Scientist: The target is a bacterial HNH domain-containing protein: MFASPEREAGMIGEYECELCERIVGEVTKHHLIPRTRHSNKKNKKEFDRTEVRTRLALFCRPCHKQVHAVLTEKQLERDYNTLDFLKEHEEIAKFIAWIKTKPAGTQVTVRTNKKKGR

The starting nanobody, numbered sequentially along its chain, is: QVQLVETGGGLVQAGGSLRLSCAASGRTDRISAMAWFRQAPGTEREFVALIVLEDITDYADSVKGRFVISRDNDKNMAYLQMNSLKSEDTAIYYCGADFRHGRGHPASADAYGYWGQGTQVTVSS

Computed backbone of the complex, before any changes:
Amino acid sequence: MFASPEREAGMIGEYECELCERIVGEVTKHHLIPRTRHSNKKNKKEFDRTEVRTRLALFCRPCHKQVHAVLTEKQLERDYNTLDFLKEHEEIAKFIAWIKTKPAGTQVTVRTNKKKGR
Amino acid sequence: QVQLVETGGGLVQAGGSLRLSCAASGRTDRISAMAWFRQAPGTEREFVALIVLEDITDYADSVKGRFVISRDNDKNMAYLQMNSLKSEDTAIYYCGADFRHGRGHPASADAYGYWGQGTQVTVSS
Repeated sequence: MFASPEREAGMIGEYECELCERIVGEVTKHHLIPRTRHSNKKNKKEFDRTEVRTRLALFCRPCHKQVHAVLTEKQLERDYNTLDFLKEHEEIAKFIAWIKTKPAGTQVTVRTNKKKGR
Repeated sequence: QVQLVETGGGLVQAGGSLRLSCAASGRTDRISAMAWFRQAPGTEREFVALIVLEDITDYADSVKGRFVISRDNDKNMAYLQMNSLKSEDTAIYYCGADFRHGRGHPASADAYGYWGQGTQVTVSS
């Protein structure tokens, strides 16, 4: 049974979101190298165990949800496994630019499939 | 700016134990990872242990099973419990902080932006 990113327990406190750079009251852990059941043996072949376990980014929930709404786990593993690559993605960059204009702690509803998955 | 101060070093007999502490101060809100490295005279700094967040840990093979890294984020402290000490563990132990994405492998000294002054651990036979 796989836990979705939205179900991961958040870390409460004062943190800088590593995607949008706002100071927020909660972040969740994003594994830059996905640790899915389908990818575990493949990840051993391409990345060492230390990297898979420790290469984390801390994202506020809207940013974390947006990343997974825009990119599949395969795309994350192969093409977007660093913060720099994530920030260069056209849709991610547009979201970052938008959310940075919002006050810290602003609630954001991410509605990706209703506009794009049609 | 982050400042790190190591304490707890000293002289200990082989087979004994010692606990190192690393106190972090300043802009600690950006510290996602802390690590211990060590350096004996005439050598490069050697990775010992790392901790990401509160509970994601890794160790050098030479210390695995003997050393335990832990962290108290409320106090901005990292700890290294060193058990079953050997003479080859003699070194200056350095605390590193602020693992930067894209700086390299997290077991590499180059991955860390801030360092303490070091604390001497000497293990006598």

Colleague: Every structure and binding effect here is a computational prediction, not a measurement.

Scientist: We begin with L53G and D58F in the nanobody's CDR2. L53 rests against target M11, K29, L56 and L58, and D58 hydrogen-bonds to target T50. Does the variant retain, exceed or fall short of the parent sequence's binding?

Colleague: It is predicted to fall short, with no reliable placement on the target. Glycine gives up a hydrophobic contact and phenylalanine may crowd T50, so either could be responsible.

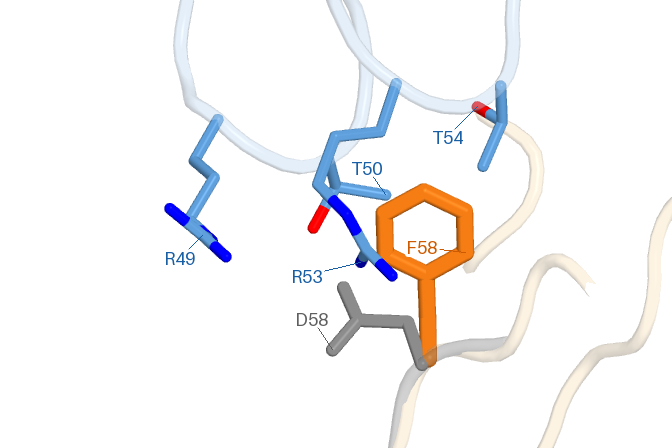
D58F on the earlier design's pose, near target R49, T50, R53 and T54, with the old side chain gray, the new orange and the target blue. In every panel, a dashed line is a polar contact in that particular model; a bond that most other predictions lack is treated as absent in the text.

Scientist: Next come S32K in CDR1 and R100L in CDR3, where neither original residue touches the target consistently. Does binding improve?

Colleague: Yes, predicted binding improves, and both edits join the parent sequence. K32 forms a salt bridge with target E18 and hydrogen-bonds to target L56's backbone, which nanobody H101 releases. L100 makes no lasting contact, so lysine's reach and charge seem the likelier explanation.

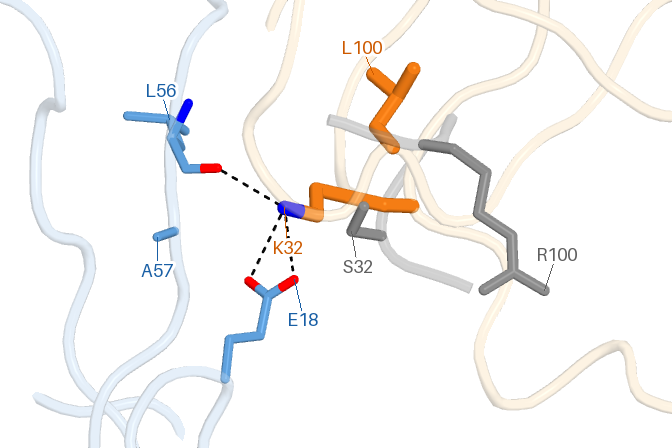
S32K and R100L with target E18, L56 and A57.

Scientist: Take L53W with H101W. L53 now lies against target K29 and L58, while H101 grazes target E18 and L83. Does the pair favour binding or disfavour it?

Colleague: The prediction disfavours it. W53 adds target L56 and A57, while W101 only brushes target L32 and L83. The bulky rings may fit awkwardly despite the extra contact.

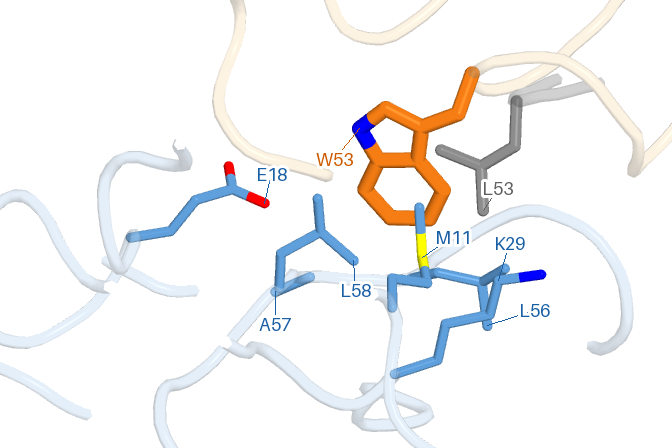
L53W with target M11, K29, L56, A57 and L58.

Scientist: K32I and L53I replace the lysine bonded to target E18 and L56, and the leucine against target K29 and L58. True or false: affinity rises.

Colleague: False; predicted affinity drops. I53 adds target M11 and L56, but I32 hardly reaches E18. Isoleucine's side chain has no charge or hydrogen-bond donor, which probably explains the loss.

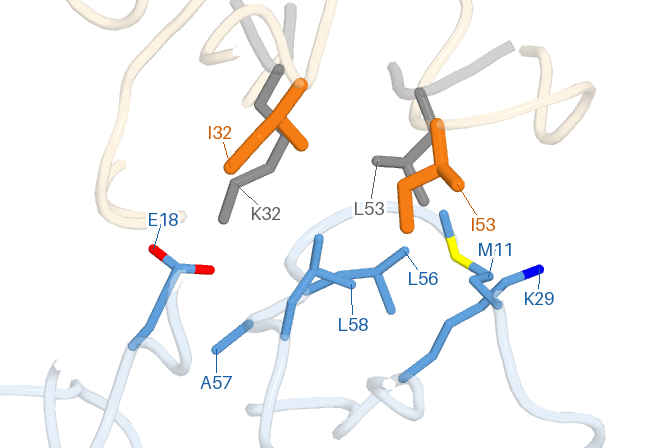
L53I and K32I with target M11, E18, K29, L56 and L58.

Scientist: What's the verdict on L50E with L53P? Nanobody L50 skims target T50 and T54, and L53 meets target K29 and L58.

Colleague: Strongly unfavourable in the prediction, with no dependable binding arrangement. Proline may distort CDR2, and glutamate may be costly to bury.

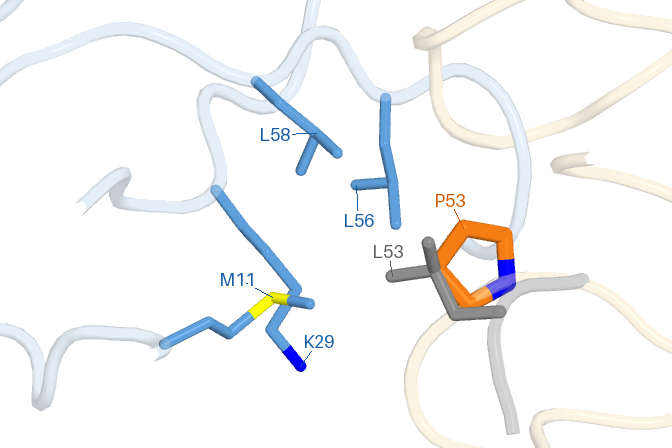
L53P on the earlier design's pose, near target M11, K29, L56 and L58.

Scientist: Now R103S and H105N, in CDR3. R103 forms a salt bridge with target D84. H105 hydrogen-bonds to target D48 and touches T50 and E51. How does this compare with the parent sequence?

Colleague: It exceeds it in predicted binding, and both edits stay. S103 nestles against target T82 and L83, hydrogen-bonding to L83's backbone and, through its own backbone, to target R55. N105 keeps only E51, while nanobody L50 and L100 settle against target T54 and E18. Smaller residues may let the loop sit closer.

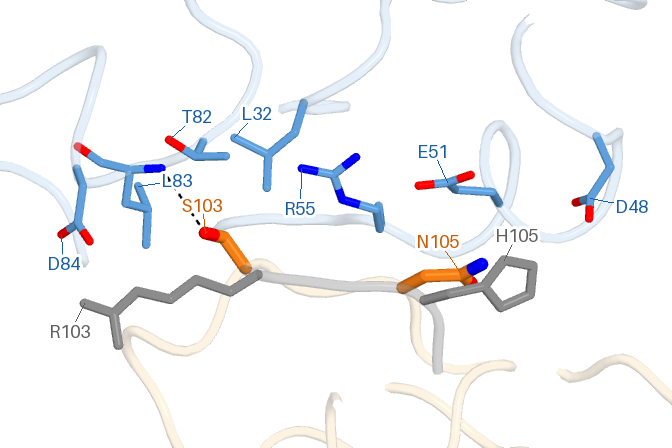
R103S and H105N with target D48, E51, R55, T82, L83 and D84.

Scientist: This round has H101N and G104P. H101 now hydrogen-bonds to target E16 and E18 and lies against E21, while G104 grazes target R55. Is binding any better?

Colleague: No, predicted binding declines sharply. N101 holds no consistent contact, and P104 still just grazes R55. Nanobody K32 and L100 lose their packing against E18, and S103 leaves target T82, suggesting that the loop shifts, perhaps forced by proline.

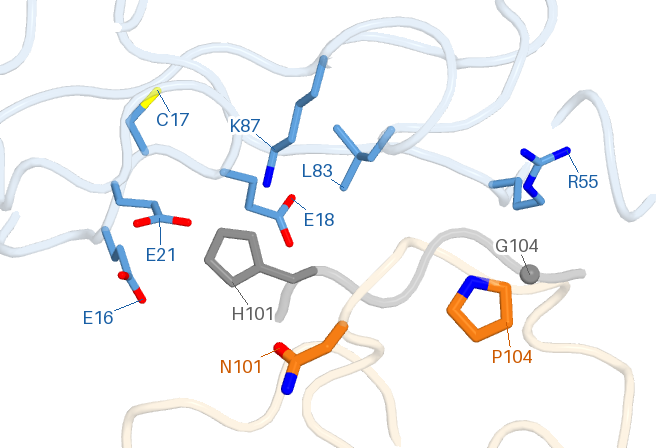
H101N and G104P with target E16, E18, E21 and R55.

Scientist: Consider D58A and D98M. D58 has a hydrogen bond to target T50 and a salt bridge with target R53, while D98 in CDR3 has no regular partner. Do they help or hinder binding?

Colleague: They help, by the prediction, and both carry forward. A58 only brushes T50, R53 and T54, and M98 finds no partner, so the contacts don't explain the gain. Shedding two negative charges might suit a site containing several glutamates.

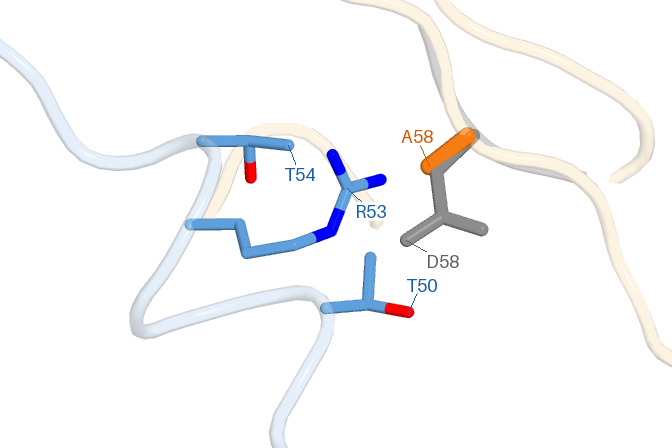
D58A with target T50, R53 and T54.

Scientist: With V52A and N105Y, the valine lightly touches target T54 and L56, and the asparagine rests on target E51. True or false: they boost affinity.

Colleague: False; expected affinity falls steeply, and no convincing complex emerges. Tyrosine may be too large there, or alanine may leave CDR2 less supported.

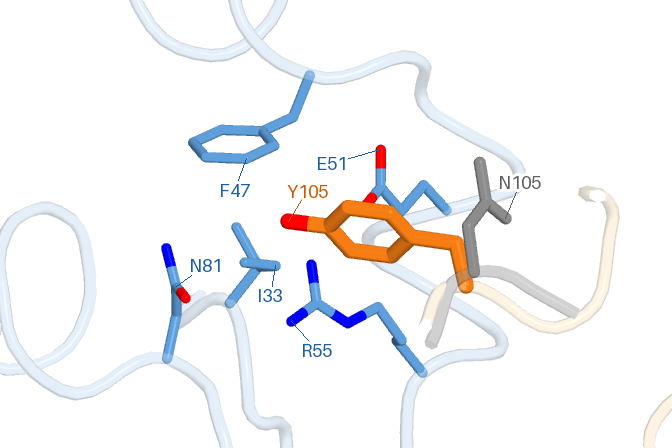
N105Y on the earlier design's pose, near target F47, E51, R55 and N81.

Scientist: And the verdict on D55I with S103P? Nanobody D55 grazes target K29, while S103 bonds to target R55 and L83 and touches T82.

Colleague: Unfavourable, with much weaker predicted binding. I55 remains marginal, and P103 loses all of serine's contacts. Proline has neither a hydroxyl nor a backbone NH, making it the likelier cause.

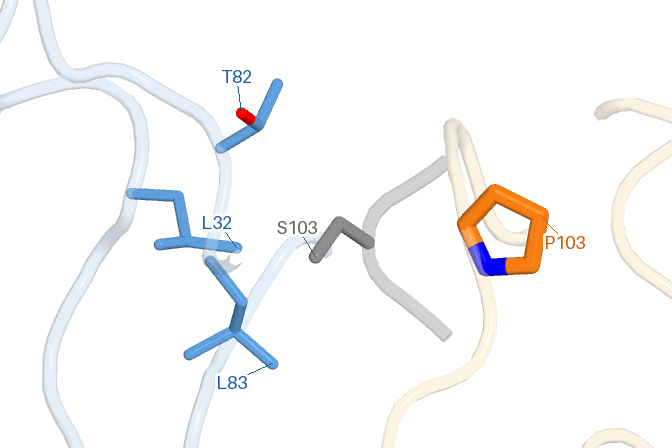
S103P with target L32, T82 and L83.

Scientist: D29S in CDR1 and A109L in CDR3 replace residues without stable target contacts. Is binding retained, exceeded or reduced?

Colleague: Retained, in the prediction. Neither new residue engages the target, which probably explains it, and the parent sequence stands.

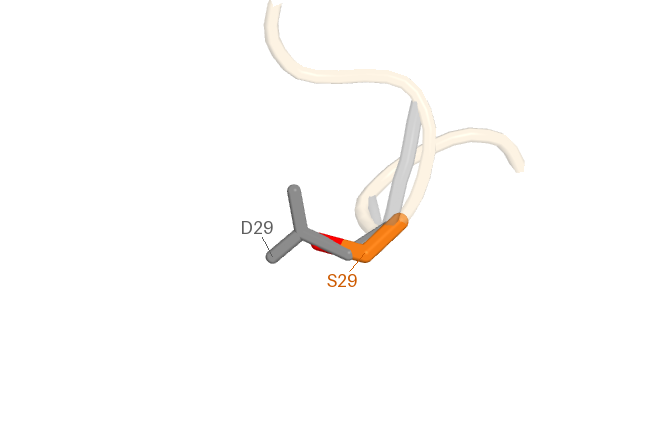
D29S, with no target residue close enough to draw.

Scientist: Here the noncontacting D29 again becomes serine, alongside H101G, which replaces the histidine engaging target E16, E18 and E21. Does binding improve?

Colleague: No, predicted binding is on a par, so neither edit is adopted. S29 stays clear, and G101 keeps a backbone hydrogen bond to E18. The ring seems dispensable, so the earlier H101N result may reflect G104P or the loss of that backbone bond.

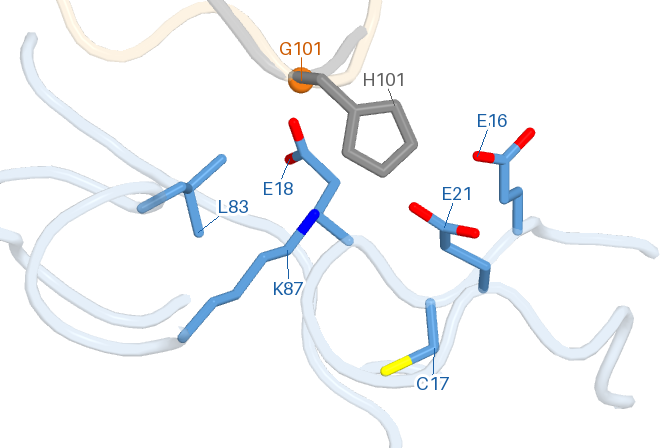
H101G with target E16, E18 and E21.

Scientist: What about I56V and G104N? Nanobody I56 leans on target K29, and G104 skims target R55. Do they favour binding or disfavour it?

Colleague: Neither, the prediction suggests, and the parent sequence stays. V56 shifts to target T54 and L56, nanobody D55 gains a salt bridge with K29, and N104 remains peripheral. The exchanged contacts may balance out.

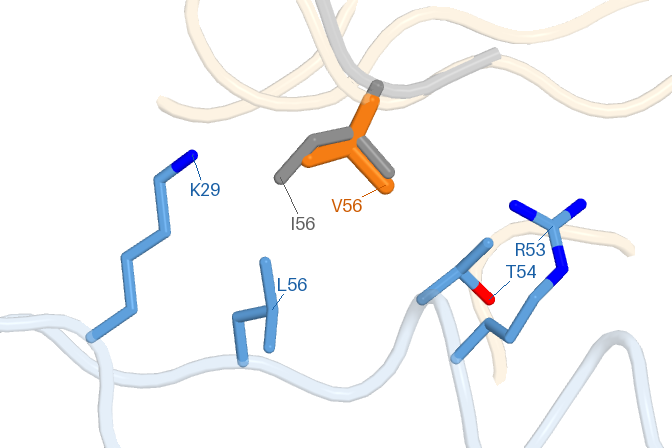
I56V with target K29, R53, T54 and L56.

Scientist: Next are R30S and A58M. R30 in CDR1 forms a salt bridge with target E16, and A58 brushes target T50, R53 and T54. True or false: affinity goes up.

Colleague: False; computed affinity goes far down. M58 presses against all three residues, but S30 loses E16. The missing charge pair could be responsible, as could crowding at 58.

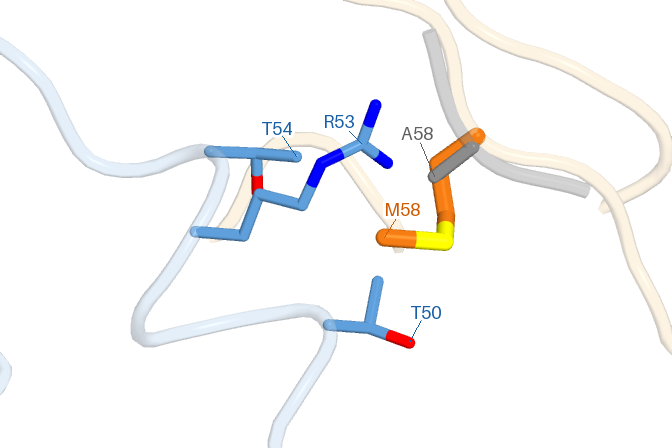
A58M with target T50, R53 and T54.

Scientist: What's the verdict on K32Y with H101Y? K32 bonds to target E18 and L56, and H101 engages target E16, E18 and E21.

Colleague: Very unfavourable in the prediction, which finds no trustworthy docking position. Tyrosine cannot replace lysine's charge, and two large rings may crowd E18.

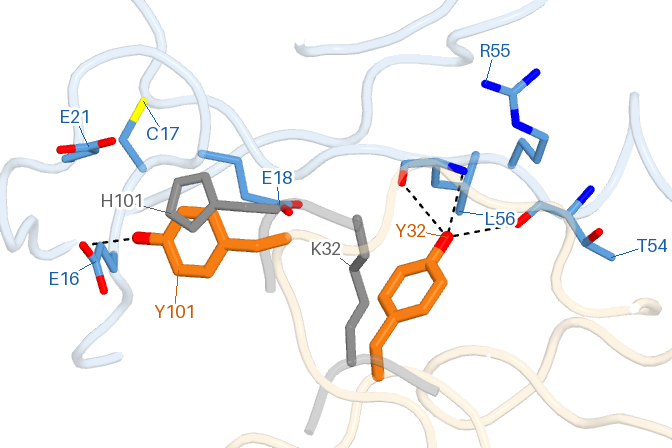
H101Y and K32Y with target E16, E18, E21 and L56.

Scientist: Which design is best overall?

Colleague: The one carrying S32K, D58A, D98M, R100L, R103S and H105N, predicted to bind far better than the start, with a confidently modelled interface: QVQLVETGGGLVQAGGSLRLSCAASGRTDRIKAMAWFRQAPGTEREFVALIVLEDITAYADSVKGRFVISRDNDKNMAYLQMNSLKSEDTAIYYCGAMFLHGSGNPASADAYGYWGQGTQVTVSS

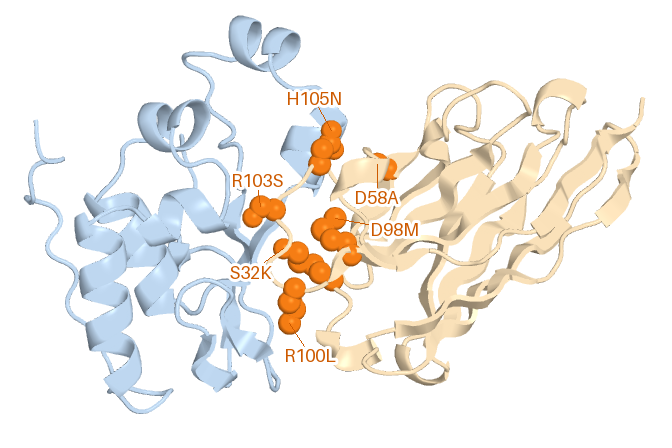
The final complex, with the target pale blue, the nanobody pale orange and side chains that differ from the start as orange spheres.

Scientist: So what does this target want from a binder?

Colleague: The predictions favour positive side chains at nanobody 30 and 32, facing target E16 and E18. They favour leucines at 50, 53 and 100, against target T54, the M11/K29/L58 patch and E18 respectively. Small, polar S103 suits target R55, T82 and L83, with compact N105 beside target E51 and a small residue at 58. Backbone hydrogen bonds run from nanobody T57 to target R53 and from nanobody 101 to target E18, the latter with either histidine or glycine.

Edits always come in pairs, so individual credit is uncertain. Still, the predictions argue against losing the charge at 30 or 32, against proline at 53, 103 or 104, and against large aromatics at 32, 53, 58, 101 or 105.